Client: The target is an HMA domain-containing protein from Acidobacteriota.

Target sequence: MKVANESTSEPRKNDNGFTTVTAPEIVCGGCASSITKAFADVEGVSAVEVDVQTKRVTVHHDQATSREKIVEVLDRAGYSAE

Starting antibody Fv, numbered sequentially along each chain: VH: QVQLQESGPGLVKPSETLSLTCTVSGFSISNQLWHWVRQAPGKGLEWLGVIYSGGVTNYNTPFTSRLTISVDTSKNQFSLKLSSVTAADTAVYYCARGEQLAFDHWGQGTLVTVSS VL: EIVLTQSPDFQSVTPKEKVTITCRASQSISSHLHWYQQKPDQSPKLLIKHASLLESGIPSRFSGSGSGTDFTLTINSLEAEDAATYYCQQSYGYPATFGQGTKLEIK

The predicted pose of the binder on its target:
Amino acid sequence: MKVANESTSEPRKNDNGFTTVTAPEIVCGGCASSITKAFADVEGVSAVEVDVQTKRVTVHHDQATSREKIVEVLDRAGYSAE
Amino acid sequence: QVQLQESGPGLVKPSETLSLTCTVSGFSISNQLWHWVRQAPGKGLEWLGVIYSGGVTNYNTPFTSRLTISVDTSKNQFSLKLSSVTAADTAVYYCARGEQLAFDHWGQGTLVTVSS
Amino acid sequence: EIVLTQSPDFQSVTPKEKVTITCRASQSISSHLHWYQQKPDQSPKLLIKHASLLESGIPSRFSGSGSGTDFTLTINSLEAEDAATYYCQQSYGYPATFGQGTKLEIK
Repeated sequence: MKVANESTSEPRKNDNGFTTVTAPEIVCGGCASSITKAFADVEGVSAVEVDVQTKRVTVHHDQATSREKIVEVLDRAGYSAE
Repeated sequence: QVQLQESGPGLVKPSETLSLTCTVSGFSISNQLWHWVRQAPGKGLEWLGVIYSGGVTNYNTPFTSRLTISVDTSKNQFSLKLSSVTAADTAVYYCARGEQLAFDHWGQGTLVTVSS
Repeated sequence: EIVLTQSPDFQSVTPKEKVTITCRASQSISSHLHWYQQKPDQSPKLLIKHASLLESGIPSRFSGSGSGTDFTLTINSLEAEDAATYYCQQSYGYPATFGQGTKLEIK
């Protein structure tokens, strides 16, 4: 494997979880698209689900991705988390 | 219309590996969360685990050493392997789609019996 | 992990009556609670998501309420077809967990 030190990086099975936050500024599908794009380049994020009806964002991420980072990304995109 | 169908052997011997496949039709398996849930006869529902887009998994704690969930995007399928089975693993096994962490689509379920 | 305790375990009810089924969580789960109906020899069916949001295609006699630790599924004016086992499920954190179930029979 060309990725160095793979012997030290064996993935643990339960290394991924999720964080759900409410962002009241979510009002339409355009908001969902913007939020999804905001996380596209965030390392450690494996999926983002946006529910316009409940104004919730669920971010699926590794253990190194903090809630504070998620809130920061949302805030930078214009969506203050509660 | 999203449809899920479990397939695999209905009888497995103790200590062997239970292996099931869920075939997804009417929708691409990509960019979705896919779950396995089981139900022992006459008992309640027990979540086993999930596979995310890209192959990342999360397993219920009792199963972390025995459970493998995998995805084959070319066949629009995801699968479950449960090693070292005992009679306690006898159950109906369901595959399900996760939507905002609720299970909005379920397969019909398949009974797997673990018996000597 | 989060334990969900349903009450009652079993209930036999006359058609047209109102039924209340409760689900209590071992810690606050905000509104991350979902309800399922399972008829004999069938897969579970999602009824209510996020404590109170009725799933598309589910009759309006079903409703849900609650937040925090105490949640209620209400069935107004029961129909014979509502005979089933009902489960709550939390999505506040992994592992996902289900209540033990409430079996509902219609007289």

Consultant: Every structure and outcome here comes from comparing computed predictions, and none is measured.

Client: If we introduce light-chain H32Q, should we expect the binder to improve?

Consultant: No, expect no meaningful change. His32 in CDR-L1 rests against the target's Thr20 and Arg56, whereas glutamine hydrogen-bonds to Arg56. Heavy-chain Tyr52 also picks up contact with target Asn16. These gains may roughly offset the lost ring packing, and the starting design stays.

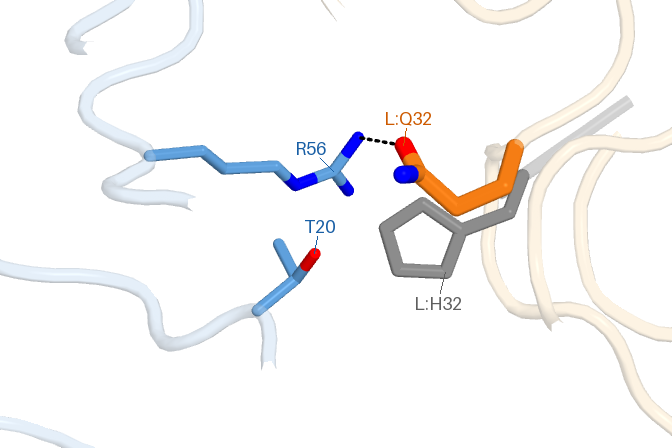
Light-chain H32Q, with the old side chain in gray, the new one in orange, and target Thr20 and Arg56 in blue. The close-ups each come from a single predicted structure, whose polar contacts are dashed; the text counts only contacts that most of the models share.

Client: How does heavy-chain E99F alter the interaction with the target?

Consultant: The predicted interaction is enhanced. Glu99 in CDR-H3 only grazes target Glu49, while phenylalanine lies against both Glu49 and Asp51. Heavy-chain Tyr52 and Gln100 gain hydrogen bonds to target Asn16 and the Glu49 backbone, respectively, though contacts with target Lys13 are lost. Removing a negative charge beside two acidic residues plausibly helps, as may the ring's packing. This swap carries forward.

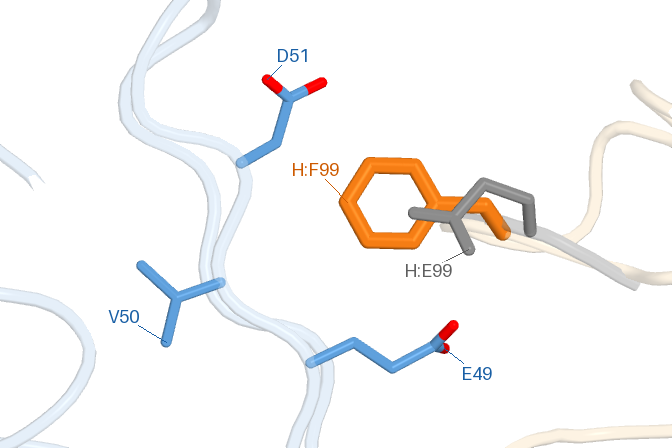
Heavy-chain E99F beside target Glu49, Val50 and Asp51.

Client: Is heavy-chain L33A an improvement over the best design so far?

Consultant: No, it's predicted to be a large step backward. Leu33 in CDR-H1 sits against target Glu49 and His60, and with alanine no reliable binding arrangement emerges. A methyl group is probably too short to fill that space, so leucine stays.

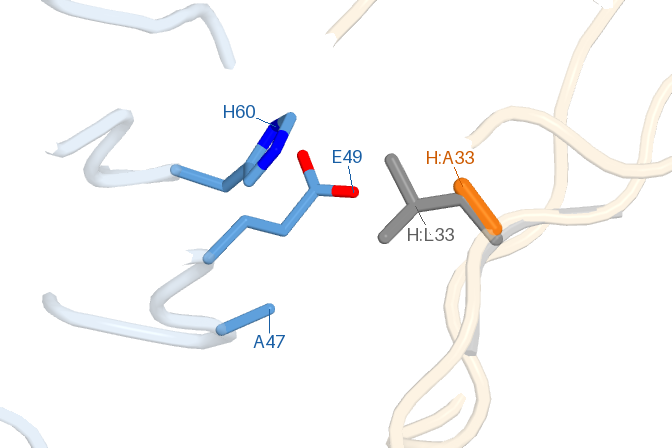
Heavy-chain L33A laid onto the earlier design's pose, with target Ala47, Glu49 and His60.

Client: Should we expect a better binder from heavy-chain Y52I?

Consultant: Yes, an improvement is expected. Tyr52 in CDR-H2 hydrogen-bonds to target Asn16 and His60 and leans on Ala47 and His60. Isoleucine gives up those bonds and nestles against target Ser46, Ala47 and His60, while heavy-chain Leu101 loses its His60 contact. A compact hydrophobic side chain may fit these strands better than a long aromatic one. The swap is kept alongside E99F.

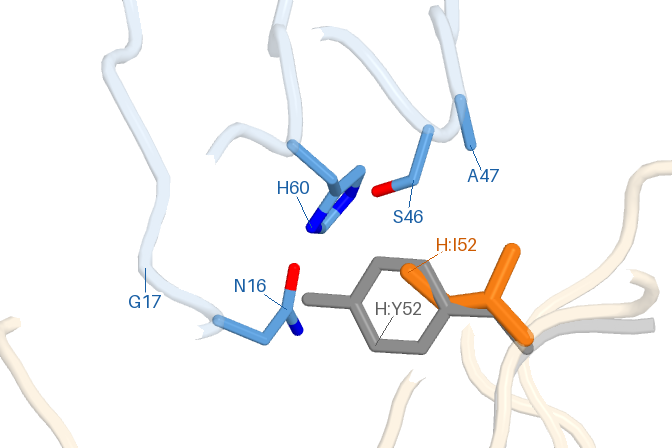
Heavy-chain Y52I among target Asn16, Ser46, Ala47 and His60.

Client: What does heavy-chain F99Y do to the interaction?

Consultant: It diminishes it, according to the prediction. Phenylalanine covers target Glu49 and Asp51, but tyrosine hardly reaches Glu49. Heavy-chain Gln100 also trades its hydrogen bonds to target Thr58 and the Glu49 backbone for one to the Val50 backbone. Accommodating the extra hydroxyl may reposition the ring and its neighbor. Phe99 stays.

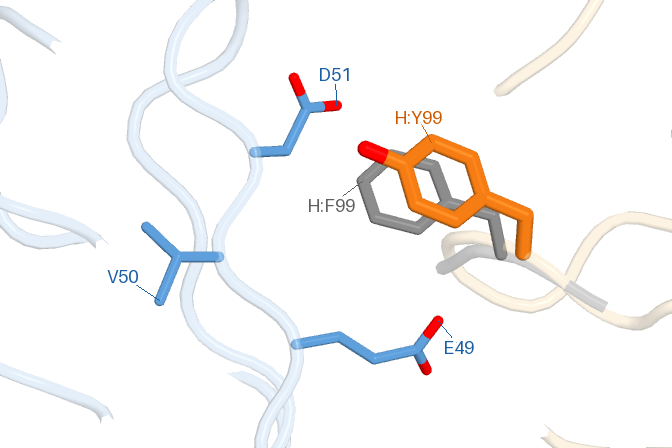
Heavy-chain F99Y with target Glu49, Val50 and Asp51.

Client: Does the heavy-chain G98S design improve on the best so far?

Consultant: Yes, it's a predicted improvement. Glycine and serine alike only brush target Glu49 from this CDR-H3 position, so direct contact doesn't explain it. Elsewhere, heavy-chain Tyr59 regains contact with target Lys13, and heavy-chain Leu101 with target His60. Serine allows less backbone freedom than glycine and might steady the loop. It joins E99F and Y52I.

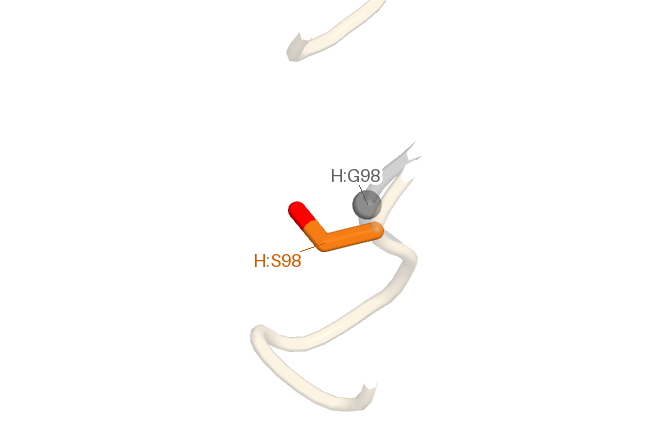
Heavy-chain G98S, with no target residue close enough to be drawn.

Client: If we make heavy-chain Y59W, should the binder improve?

Consultant: No, expect a steep decline. Tyr59 in CDR-H2 lies along target Lys13, and its backbone hydrogen-bonds to Asn14. Tryptophan makes neither contact and meets target Arg12 instead. Target Asn14 gains a bond to the heavy-chain Thr57 backbone but loses contact with heavy-chain Asn58. The larger ring seems to disturb how this target loop is held, so tyrosine remains.

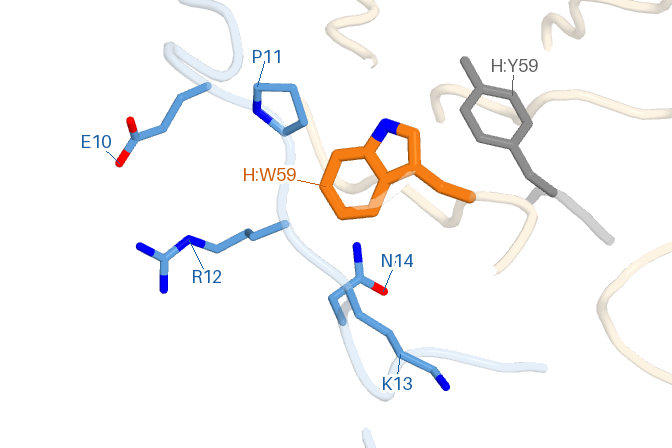
Heavy-chain Y59W next to target Arg12, Lys13 and Asn14.

Client: How does the heavy-chain L101V swap affect the interaction?

Consultant: The modelled interaction is diminished. Leu101 in CDR-H3 spans target Phe18 and His60, while valine reaches only Phe18. Heavy-chain Tyr59 also moves from target Lys13 to Arg12. Valine is still hydrophobic, but it is probably too short to bridge both rings. Leucine is retained.

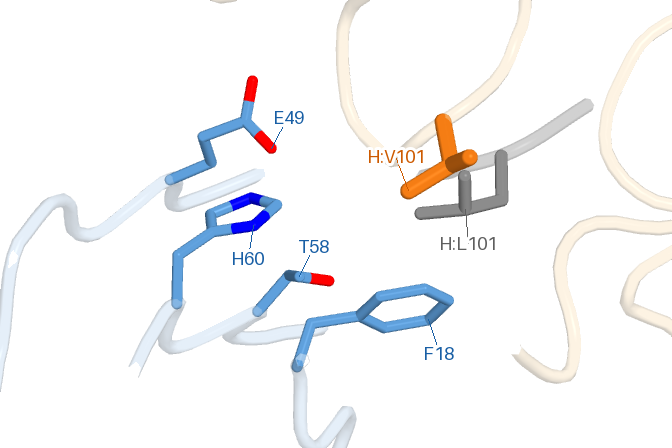
Heavy-chain L101V with target Phe18, Glu49, Thr58 and His60.

Client: Is light-chain Y94H better for binding than the best design so far?

Consultant: No, the prediction is a big step backward. Tyr94 in CDR-L3 rests on target Gly17 and Phe18. Histidine keeps both, adds target Asn16 and forms a backbone-to-backbone hydrogen bond with Phe18. However, the binder shifts on the target, and heavy-chain Asn58 and Tyr59 lose their hold on target Asn14. The local gains may come at the expense of the wider fit, and the swap is dropped.

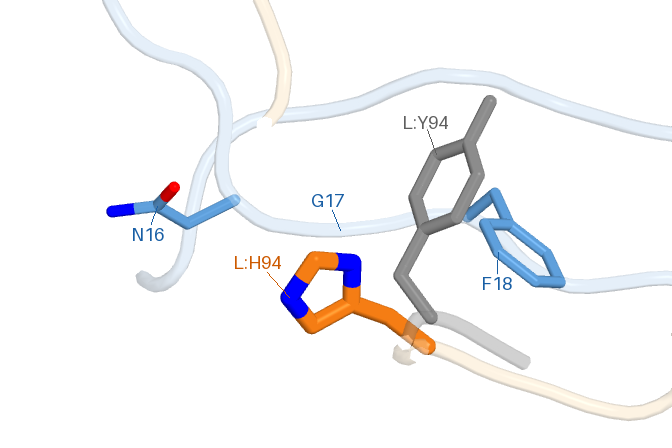
Light-chain Y94H, with the old binder laid onto the new pose, beside target Asn16, Gly17 and Phe18.

Client: Would heavy-chain I52Y be expected to improve the binder now?

Consultant: No, expect a decline. In the current design, Ile52 contacts target His60. The restored tyrosine lies against target Ser46 and Ala47 instead, without its earlier hydrogen bonds. Isoleucine is thus favored over tyrosine both with and without heavy-chain Ser98, and it stays.

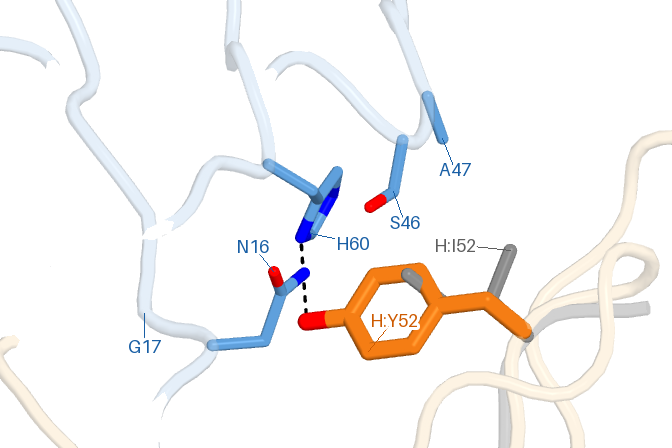
Heavy-chain I52Y near target Ser46, Ala47 and His60.

Client: How does heavy-chain F99W change the interaction?

Consultant: It is predicted to weaken it. Tryptophan keeps phenylalanine's contact with target Glu49 but exchanges Asp51 for Val50, and light-chain His50 loses touch with target Arg56. Together with the tyrosine result, this suggests that the site suits a plain ring of phenylalanine's size, so Phe99 is kept.

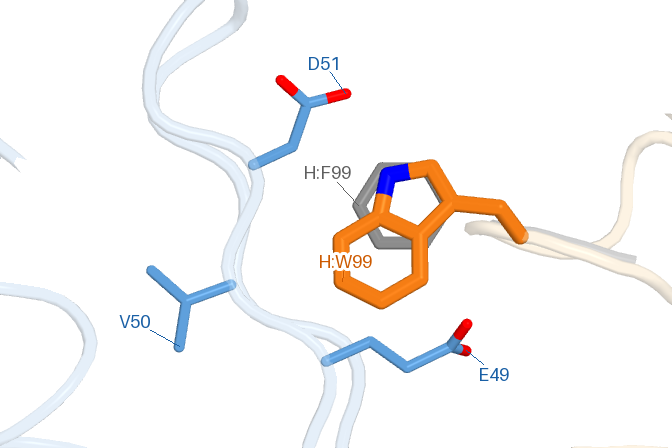
Heavy-chain F99W beside target Glu49, Val50 and Asp51.

Client: Does light-chain G93L beat the best design so far?

Consultant: No, it's computed to be far worse. Gly93 in CDR-L3 makes only glancing contact with target Phe18, and the leucine design cannot be placed on the target with confidence. There may be no room for a bulky side chain, or the loop may need glycine's flexibility; the contacts don't settle which. Glycine stays.

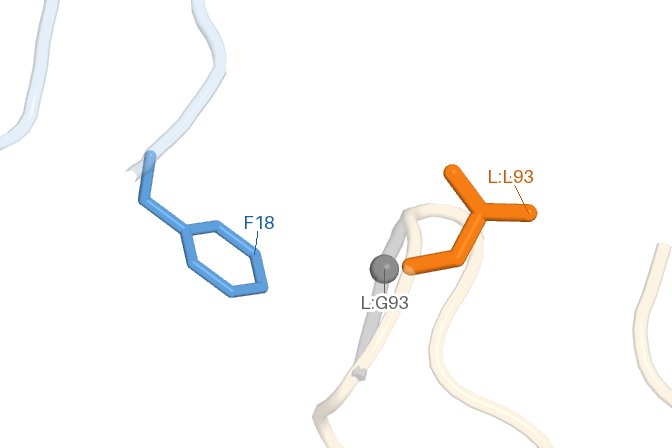
Light-chain G93L laid onto the earlier design's pose, with target Phe18.

Client: If we introduce heavy-chain Q100F, should we expect a gain?

Consultant: No, expect about the same binding. Gln100 in CDR-H3 touches target Asp51 and hydrogen-bonds to Thr58 and the Glu49 backbone, while its own backbone also bonds to Glu49. Phenylalanine keeps that last bond and spreads over target Glu49 through Asp51 and Arg56 through Thr58. Light-chain His32 and His50 lose their contacts with target Thr20 and Arg56, respectively. The broader packing apparently only balances the losses, so glutamine remains.

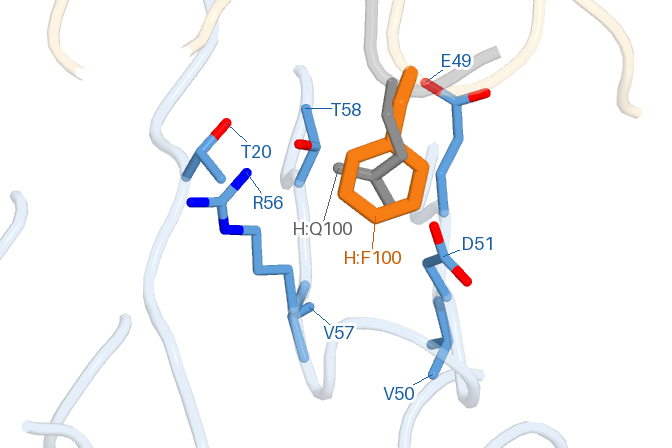
Heavy-chain Q100F among target Glu49, Val50, Asp51, Arg56, Val57 and Thr58.

Client: What effect does heavy-chain N58K have on the interaction?

Consultant: The predicted interaction is diminished. Asn58 in CDR-H2 sits against target Asn14 and hydrogen-bonds to the Asn16 backbone. Lysine touches both residues but lacks the bond. A short amide probably matches this loop's geometry better than a long, flexible, charged side chain, and asparagine is retained.

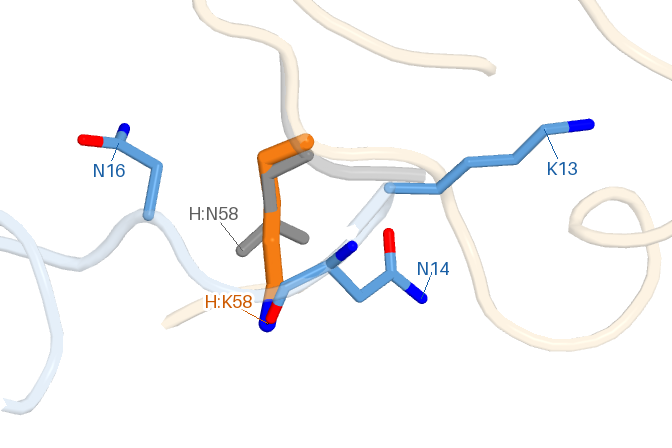
Heavy-chain N58K with target Lys13, Asn14 and Asn16.

Client: Is light-chain Y94F an improvement on the best design so far?

Consultant: No, it's a major predicted setback. Only the hydroxyl is removed, yet where tyrosine sits on target Gly17 and Phe18, phenylalanine yields no dependable model of the complex. That suggests the hydroxyl matters, although Tyr94 shows no hydrogen bond to the target that would explain why. Tyrosine stays.

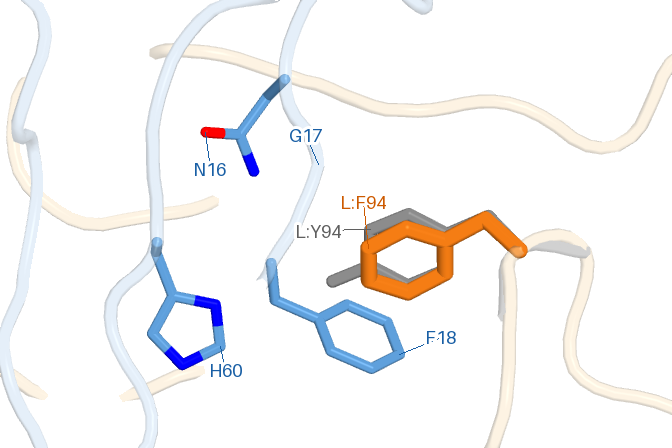
Light-chain Y94F laid onto the earlier design's pose, near target Asn16, Gly17, Phe18 and His60.

Client: Should the binder improve with heavy-chain I52A?

Consultant: No, expect a sharp decline. Isoleucine presses against target His60, whereas alanine leaves the binder's placement uncertain. Since tyrosine also falls short, this position appears to favor a medium-sized hydrophobic group, with too little bulk costing more than too much. Ile52 is kept.

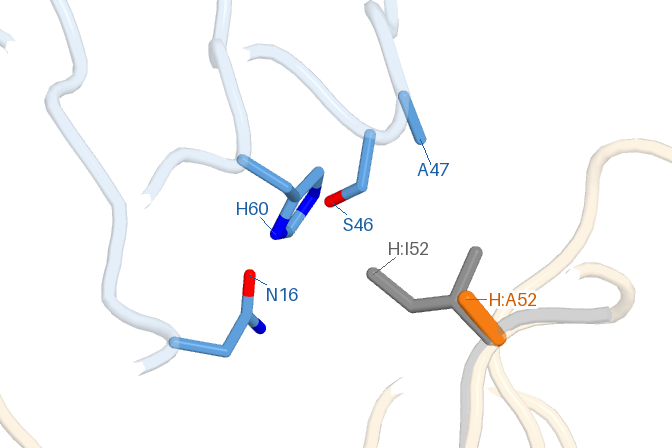
Heavy-chain I52A laid onto the earlier design's pose, with target Ser46, Ala47 and His60.

Client: How does light-chain Y94L alter the interaction?

Consultant: It is greatly diminished in the prediction. Tyrosine's seat on target Gly17 and Phe18 gives way to a complex too uncertain to read contacts from. As with phenylalanine, hydrophobic bulk alone seems insufficient here, and the swap is not kept.

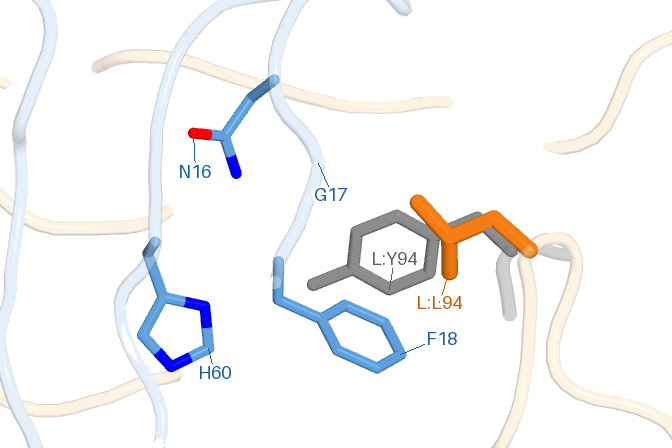
Light-chain Y94L laid onto the earlier design's pose, beside target Asn16, Gly17, Phe18 and His60.

Client: Is the light-chain Y94N design an improvement over the best so far?

Consultant: No, it's a predicted step backward, though smaller than the others at this position. Asparagine retains target Gly17 and Phe18 and, like histidine, adds a backbone-to-backbone bond with Phe18 as the binder shifts. New bonds form elsewhere, but heavy-chain Asn58 loses its contact with target Asn14 and its bond to the Asn16 backbone. A polar group at 94 may help the binder settle, with only tyrosine among those tried preserving the favored arrangement.

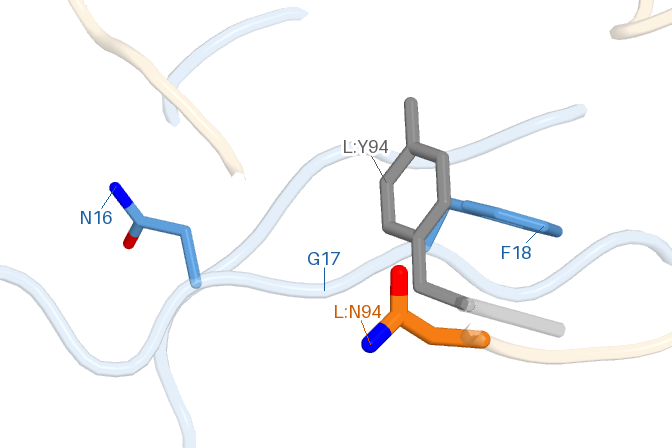
Light-chain Y94N, with the old binder laid onto the new pose, near target Asn16, Gly17 and Phe18.

Client: Which design comes out best overall?

Consultant: The one carrying heavy-chain Y52I, G98S and E99F, with the light chain unchanged. Its predicted binding is far better than the starting design's, and its modelled interface is moderately confident.

Its sequence is: VH: QVQLQESGPGLVKPSETLSLTCTVSGFSISNQLWHWVRQAPGKGLEWLGVIISGGVTNYNTPFTSRLTISVDTSKNQFSLKLSSVTAADTAVYYCARSFQLAFDHWGQGTLVTVSS VL: EIVLTQSPDFQSVTPKEKVTITCRASQSISSHLHWYQQKPDQSPKLLIKHASLLESGIPSRFSGSGSGTDFTLTINSLEAEDAATYYCQQSYGYPATFGQGTKLEIK

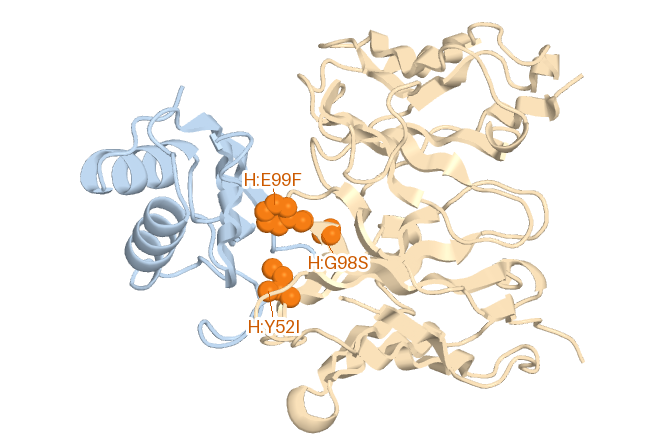
The whole final complex, with the target in pale blue, the binder in pale orange, and heavy-chain Ile52, Ser98 and Phe99 as orange spheres.

Client: What does this target want from a binder?

Consultant: The predictions favor closely sized hydrophobic side chains against its strands. Heavy-chain Leu33, Ile52 and Leu101 gather around target His60, with Leu101 also reaching target Phe18. Over the target's acidic Glu49 and Asp51, they favor phenylalanine at heavy-chain 99, with serine beside it at 98. Heavy-chain 100 accepts either glutamine's hydrogen bonds or phenylalanine's packing, and light-chain 32 accepts histidine or glutamine.

Along the target loop holding Lys13, Asn14 and Asn16, they favor the short amide of heavy-chain Asn58 and the single ring of heavy-chain Tyr59. At target Gly17 and Phe18, they favor light-chain Tyr94, hydroxyl included, with glycine before it.

They argue against shortening heavy-chain 33, 52 or 101, against glutamate at heavy-chain 99 or lysine at 58, and against larger side chains at heavy-chain 52, 59 and 99 or light-chain 93. They also caution against trusting an added hydrogen bond when the rest of the interface shifts along with it.